Minibinder mutations against a HigA family antitoxin

An aspartate on a target helix, flanked by a histidine and a tyrosine, lay in the middle of the site covered by this 81-residue minibinder. The target was a HigA family addiction module antitoxin from Desulfovibrionales, and the sequence used may be one domain of it. All structures and binding changes described here were computed, and none was measured in the lab.

Target sequence: MATTRKPTHPGCIIRHDYIEPLGLTVTGLAEHLGISRKHLSQVLHERSKVTSGLALRLARAFNTTPELWLNLQRKVDLWEAERDTPDLDKVSPLPGVAEDGTEAR

Starting binder sequence: PSEKEKREILEEILSAVLEIREMDSPADKVEALDAVINGLGIFHKQILYLLNVLRNAIAAGEPDTSPSFDNLIAMTEDALA

Computed backbone of the complex, before any changes:
Amino acid sequence: MATTRKPTHPGCIIRHDYIEPLGLTVTGLAEHLGISRKHLSQVLHERSKVTSGLALRLARAFNTTPELWLNLQRKVDLWEAERDTPDLDKVSPLPGVAEDGTEAR
Amino acid sequence: PSEKEKREILEEILSAVLEIREMDSPADKVEALDAVINGLGIFHKQILYLLNVLRNAIAAGEPDTSPSFDNLIAMTEDALA
């Protein structure tokens, strides 16, 4: 997909790939994860990010890696940051830094 | 399966899913997804789960399956890294 499209938020994945197919409730999933229903709802509606702690809980609950959740969140964060970060184009590589030629890591 | 065989299976899944995404017919997509699910020695539990979620969503006539394709592709790419 082109870089002009917003990456899929982890909350969308939780809704479409887990909650809906498994017939879960938001309240029941929040209890299972050990977080408040309000916190889970905020993530599901893309108003809060998936933190490392939540990624670990999701990985346990859904039998995934925690990296799945963090990588999805990272793509969203970077996409938003590229649009919201002033003066980014003024930051150039330092002299003598090995050129990677790939993503900004 | 060996680590080489695991990588080859994951690459085949990724290639197939990308091709299936571009098909015009939901019935053709379901048939192709069934072939992937049943025909590959899928060792990756989460990828198998997502393949079935995607297949069932298309079969049910879900109007927007792009999130399910995105999720499956992301998980497969993550496993290849």

The aspartate was target D17. In the starting model, Y49, L50 and V53 of binder helix 3 met it from one side, and S68 and N71 of helix 4 hydrogen-bonded to it. Helix 4 also reached target T8, C12, I13, H16, L68 and N71. Each trial was compared with the parent sequence, meaning the best design up to that point. Mutations always refer to the binder.

Trial 1. E62D shortened an acidic loop residue that had no steady contact with the target. It was predicted to impair binding, and the variant could not be placed confidently on the target. No lost contact explained this, although aspartate may have favored a different loop shape.

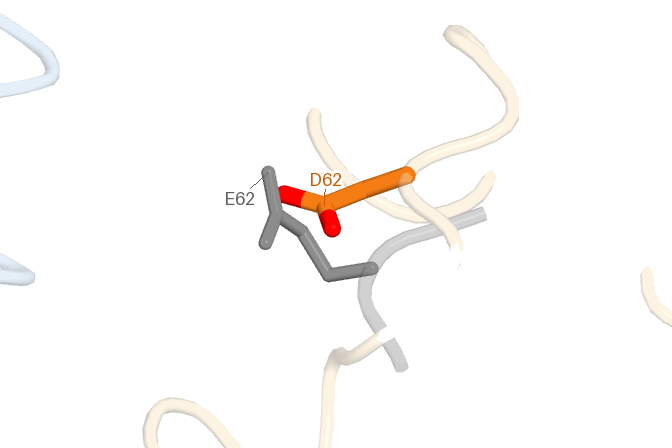
E62D, with no target residue near enough to draw; in the close-ups the old side chain is gray, the new one orange and target residues blue. The close-ups each come from a single predicted structure, whose polar contacts are dashed; the text counts only contacts that most of the models share.

Trial 2. S66N put an amide in place of a helix 4 serine that made no lasting target contact. Predicted binding was weaker, with no reliable binding position for the variant. The contacts offered no explanation, and the starting sequence remained the parent.

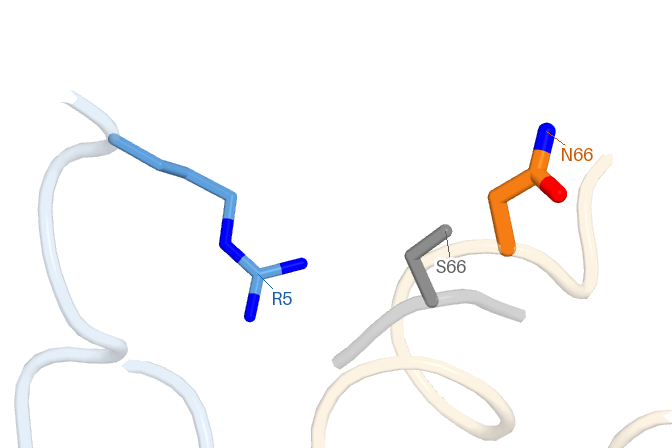
S66N, shown with target R5.

Trial 3. V53L enlarged a helix 3 residue that rested against target D17 and P21. The variant ranked worse, and its placement on the target was uncertain. Leucine reaches farther than valine and may have crowded a spot where the two helices already sat close together.

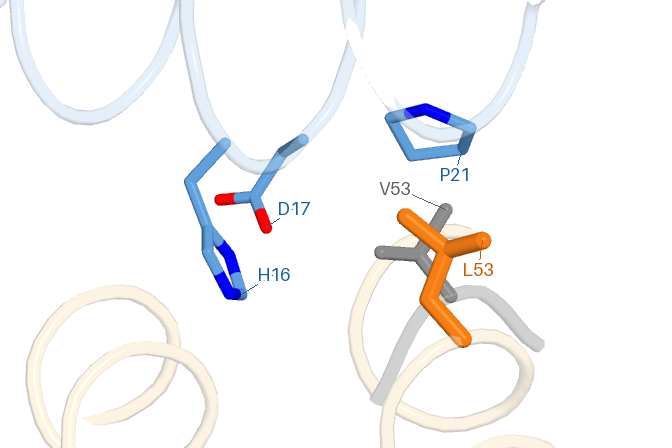
V53L, shown with target H16, D17 and P21.

Trial 4. H44N replaced a loop histidine that had no steady contact with the target. The mutation was expected to enhance affinity greatly, and it entered the parent sequence. N44 made no steady contact either, but the interface changed around it. Binder Y49 now packed against target L22, binder P67 reached target T8, and binder D78 hydrogen-bonded to target T65, while binder Q46 lost its hydrogen bond to the backbone of target N63. The effect was probably indirect: asparagine tolerates unusual backbone angles and may have suited the turn leading into helix 3.

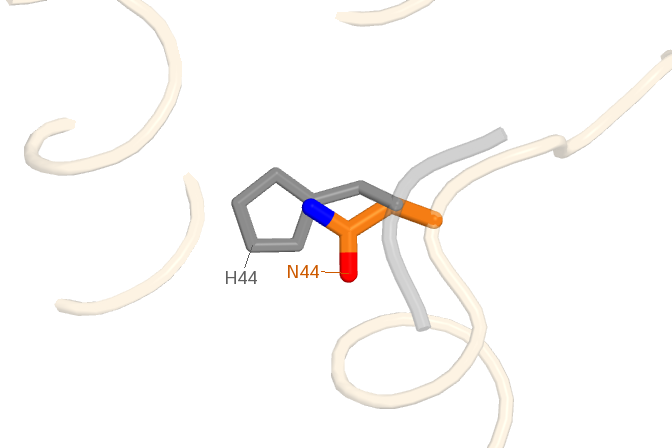
H44N, with no target residue close enough to be drawn.

Trial 5. M75E introduced a charge in helix 4, where methionine lay against target L68. Predicted binding was much weaker, and no convincing complex emerged. Methionine can mold itself to a leucine surface, whereas a carboxylate there would probably give up water without finding a polar partner.

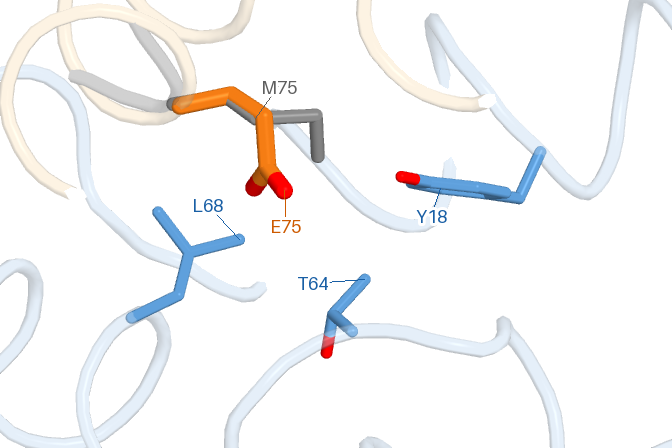
M75E laid onto the parent's pose, with target Y18, T64 and L68.

Trial 6. S66N was tried again, now in the parent carrying N44, where the serine just grazed target T8. This variant ranked far worse. N66 found no steady partner, and the binder shifted: its Q46 moved from target N63 to T64, its Y49 left target L22, and its P67 left target T8. Two contacts that had arrived with H44N were thus undone, though why asparagine moved the binder was unclear.

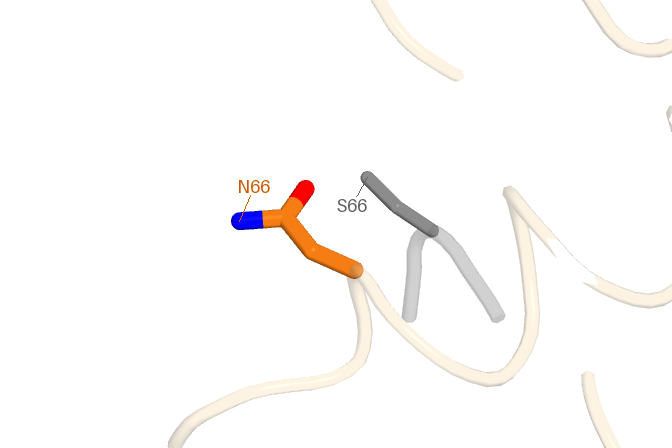
S66N in the N44 background, with no target residue near enough to draw.

Trial 7. D70W placed a bulky aromatic ring in helix 4, where the aspartate both hydrogen-bonded to target T8 and packed against it. It was expected to hurt binding badly, and the variant had no dependable binding position. Tryptophan could not replace the carboxylate as a hydrogen-bond acceptor, and it was probably too large to fit beside the target's N-terminal loop.

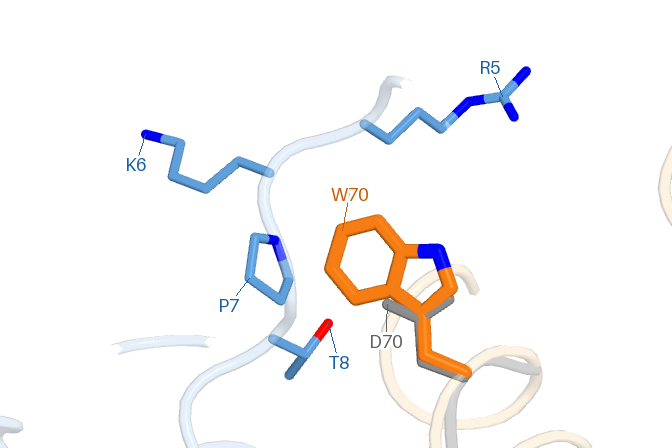
D70W laid onto the parent's pose, with target R5, K6, P7 and T8.

Trial 8. Y49P changed a helix 3 tyrosine that hydrogen-bonded to the backbone of target D17 and packed against target Y18 and L22. The mutation was predicted to impair binding. P49 had no steady contact, and the binder settled in a different position. Its Q46 left target N63 for T64 and the backbone of T65, its L50 met target Y18, and its P67 lost target T8 and C12. The likely cause was the loss of a long side chain that supplied both a nonpolar face and a hydroxyl. Proline may also have strained the helix.

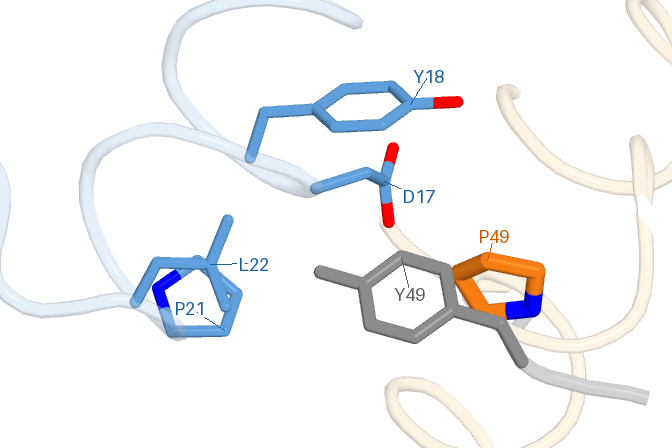
Y49P, shown with target D17, Y18, P21 and L22.

Trial 9. R21E reversed the charge of a helix 1 arginine that sat close to another positive residue, target R5. Predicted binding was stronger, and the mutation was carried forward alongside H44N. E21 made no steady target contact in this model, so relief of the repulsion between the arginines was the simplest explanation.

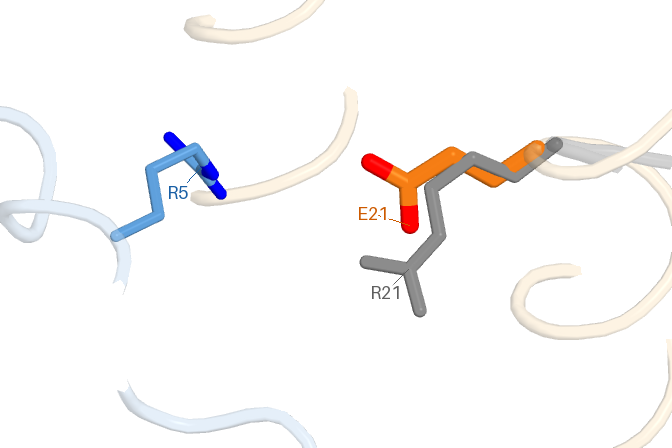
R21E, shown with target R5.

Trial 10. E77D shortened a helix 4 glutamate that formed a salt bridge with target K75. Predicted binding was essentially unchanged, and the parent kept glutamate. D77 no longer held the lysine steadily. The bridge probably added little, as is common for charge pairs exposed to water, or the retained negative charge may have been enough.

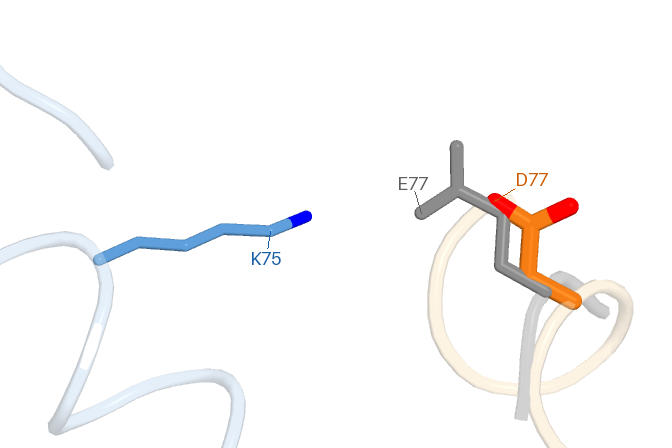
E77D, shown with target K75.

Trial 11. Y49D put a short acid in place of the tyrosine that lay on target Y18 and L22 and bonded to the backbone of target D17. A large loss of affinity was expected. D49 made no steady contact, and binder Q46 came away from target N63. As with proline, the ring and hydroxyl were gone. Aspartate also brought a negative charge near target D17, which may have added to the penalty.

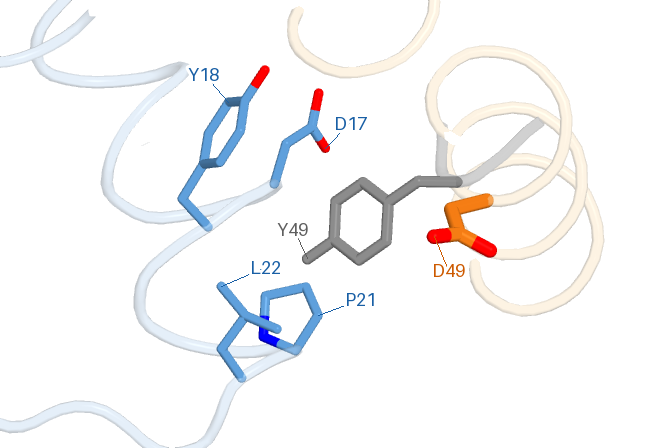
Y49D, shown with target D17, Y18, P21 and L22.

Trial 12. P67L replaced a proline near the start of helix 4 that nestled against target T8, C12 and H16. The variant ranked far worse and could not be docked with confidence. Both side chains are nonpolar, so shape was the likelier issue. The compact ring apparently fitted this spot, and it may also have fixed the beginning of the helix.

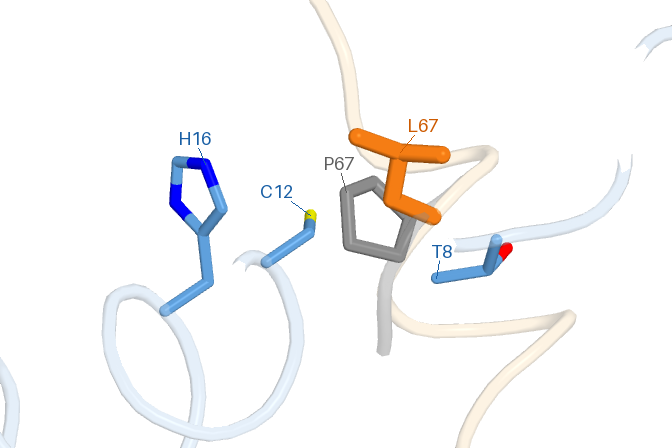
P67L, shown with target T8, C12 and H16.

Trial 13. Q46L made a polar helix 3 residue hydrophobic at a point where it leaned on target N63. It was expected neither to help nor to hurt, and it was not kept. L46 only brushed target Y18, F62, N63 and T64, while binder D78 gained a contact with target L68. Neither glutamine nor leucine appeared to grip this part of the site tightly.

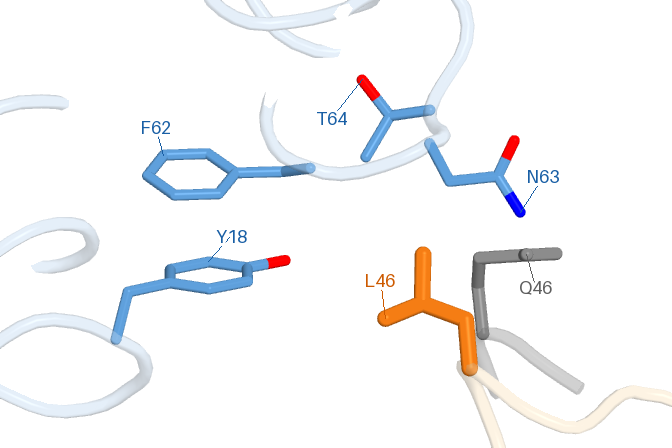
Q46L, shown with target Y18, F62, N63 and T64.

Trial 14. P1M and S66N were made together in the parent carrying E21 and N44. The N-terminal proline had no steady target contact, and the serine lightly touched target T8. The pair was predicted to improve binding, and both mutations joined the parent sequence. M1 made no steady contact, N66 packed against target R5, and binder N71 gained a hydrogen bond to target Y18. S66N alone had ranked worse in both earlier backgrounds, each of which still had R21. Removing that arginine may have let target R5 approach N66, but P1M was never tried alone, so neither mutation could be given the credit.

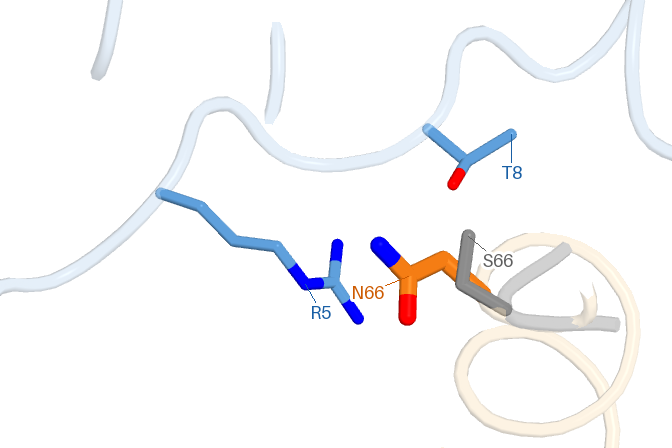
S66N from the double mutant, shown with target R5 and T8.

Trial 15. L50A trimmed a helix 3 leucine that packed against target D17. The variant ranked about level with the parent, which was retained. A50 had no steady contact and binder V53 lost target P21, while binder N66 gained a hydrogen bond to target R5. The leucine may have contributed little against a charged residue, or the new bond may have offset the lost packing.

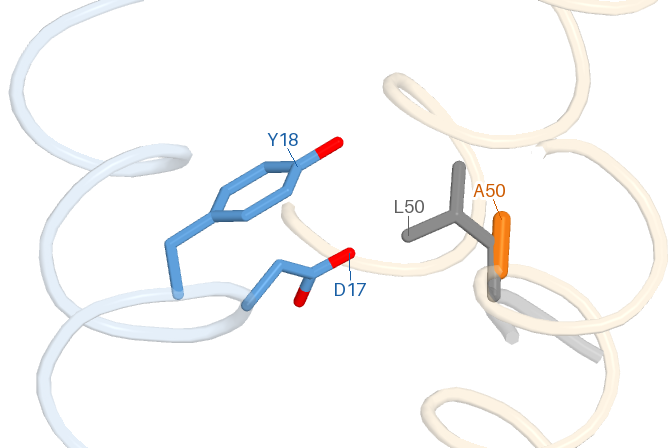
L50A, shown with target D17 and Y18.

Trial 16. A74N put a larger, polar side chain in helix 4, where alanine touched target L72. It was expected to reduce affinity sharply. N74 still packed against L72 and added a hydrogen bond to target K75, but binder N71 lost its bond to target Y18. An amide beside the leucine may have been costly to bury and may have nudged the helix, so an extra hydrogen bond did not translate into a predicted gain.

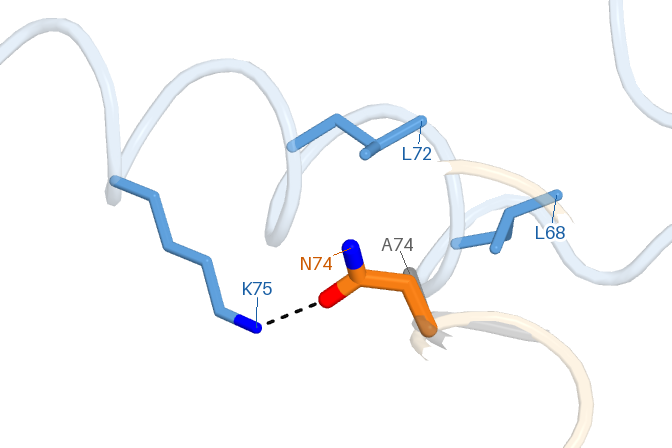
A74N, shown with target L68, L72 and K75.

Trial 17. S68A removed the helix 4 hydroxyl that hydrogen-bonded to target D17. Predicted binding was far weaker. A68 had no steady contact, and the binder moved. Its Y49 lost both the D17 backbone and Y18 on the target, and its Q46 lost target N63. New contacts from binder N66 to target R5 and from binder D78 to target L68 did not compensate. So large an effect from one oxygen suggested that the serine both satisfied a partly buried carboxylate and held the binder in register.

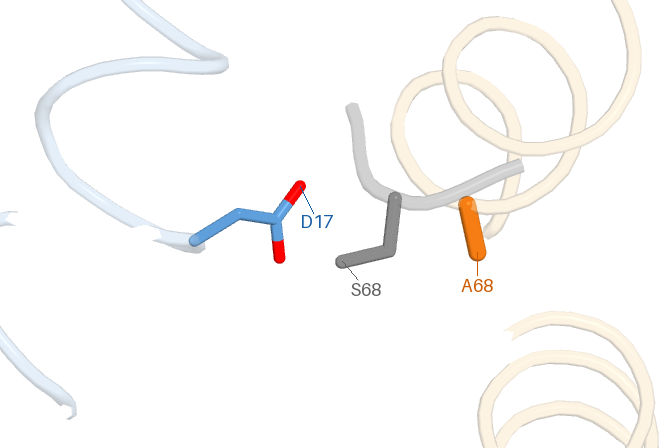
S68A, shown with target D17.

Trial 18. S15A replaced a helix 1 serine that had no steady contact with the target. Predicted binding stayed about the same, and the parent was unchanged. A15 did not engage the target either, consistent with a conservative change away from the interface.

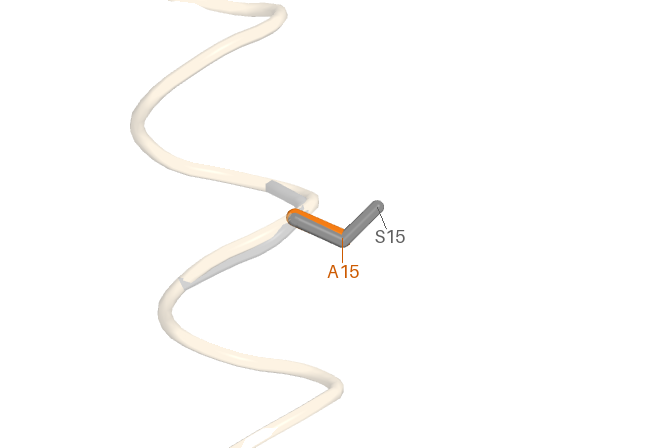
S15A, with no target residue close enough to be drawn.

The best design overall was the one from trial 14, carrying P1M, R21E, H44N and S66N. It ranked far better than the start, and its interface was predicted with confidence. In its final model, binder E21 and D70 both formed salt bridges with target R5.

Final binder sequence: MSEKEKREILEEILSAVLEIEEMDSPADKVEALDAVINGLGIFNKQILYLLNVLRNAIAAGEPDTNPSFDNLIAMTEDALA

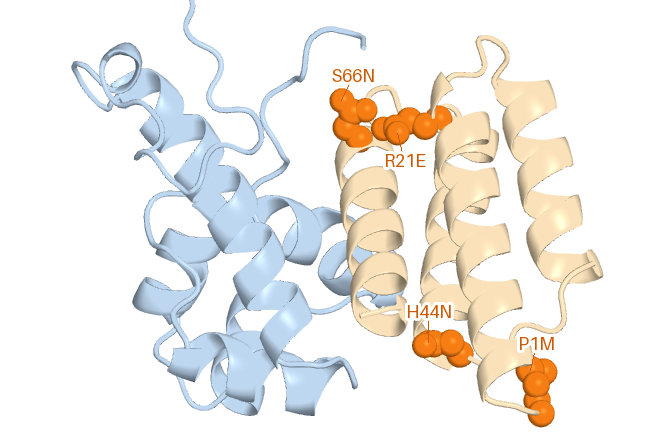
The final complex, with the target pale blue, the binder pale orange and side chains that differ from the start as orange spheres.

The predictions favored a binder built around target D17, with a small hydrogen-bond donor at binder position 68 and a tyrosine at 49 that reached the D17 backbone while covering target Y18 and L22. Binder N71 also bonded to target D17 and Y18, but it was never mutated. Around this center, they favored compact nonpolar residues: proline at 67 against target T8, C12 and H16, valine at 53 against target P21, and alanine at 74 against target L72. Methionine at 75 suited target L68. Near target R5 and T8, the preferred binder residues were acidic, with aspartate at 70 and glutamate at 21.

The changes to avoid, according to the predictions, were added bulk at binder positions 53, 67 and 70, polar or charged groups at 74 and 75, a positive charge at 21, and loss of the tyrosine at 49 or the hydroxyl at 68. Positions 15, 46, 50 and 77 tolerated the substitutions tried. Asparagine at 44 was strongly favored despite making no steady contact, whereas asparagine at 66 was favored only in the design that also carried M1 and E21.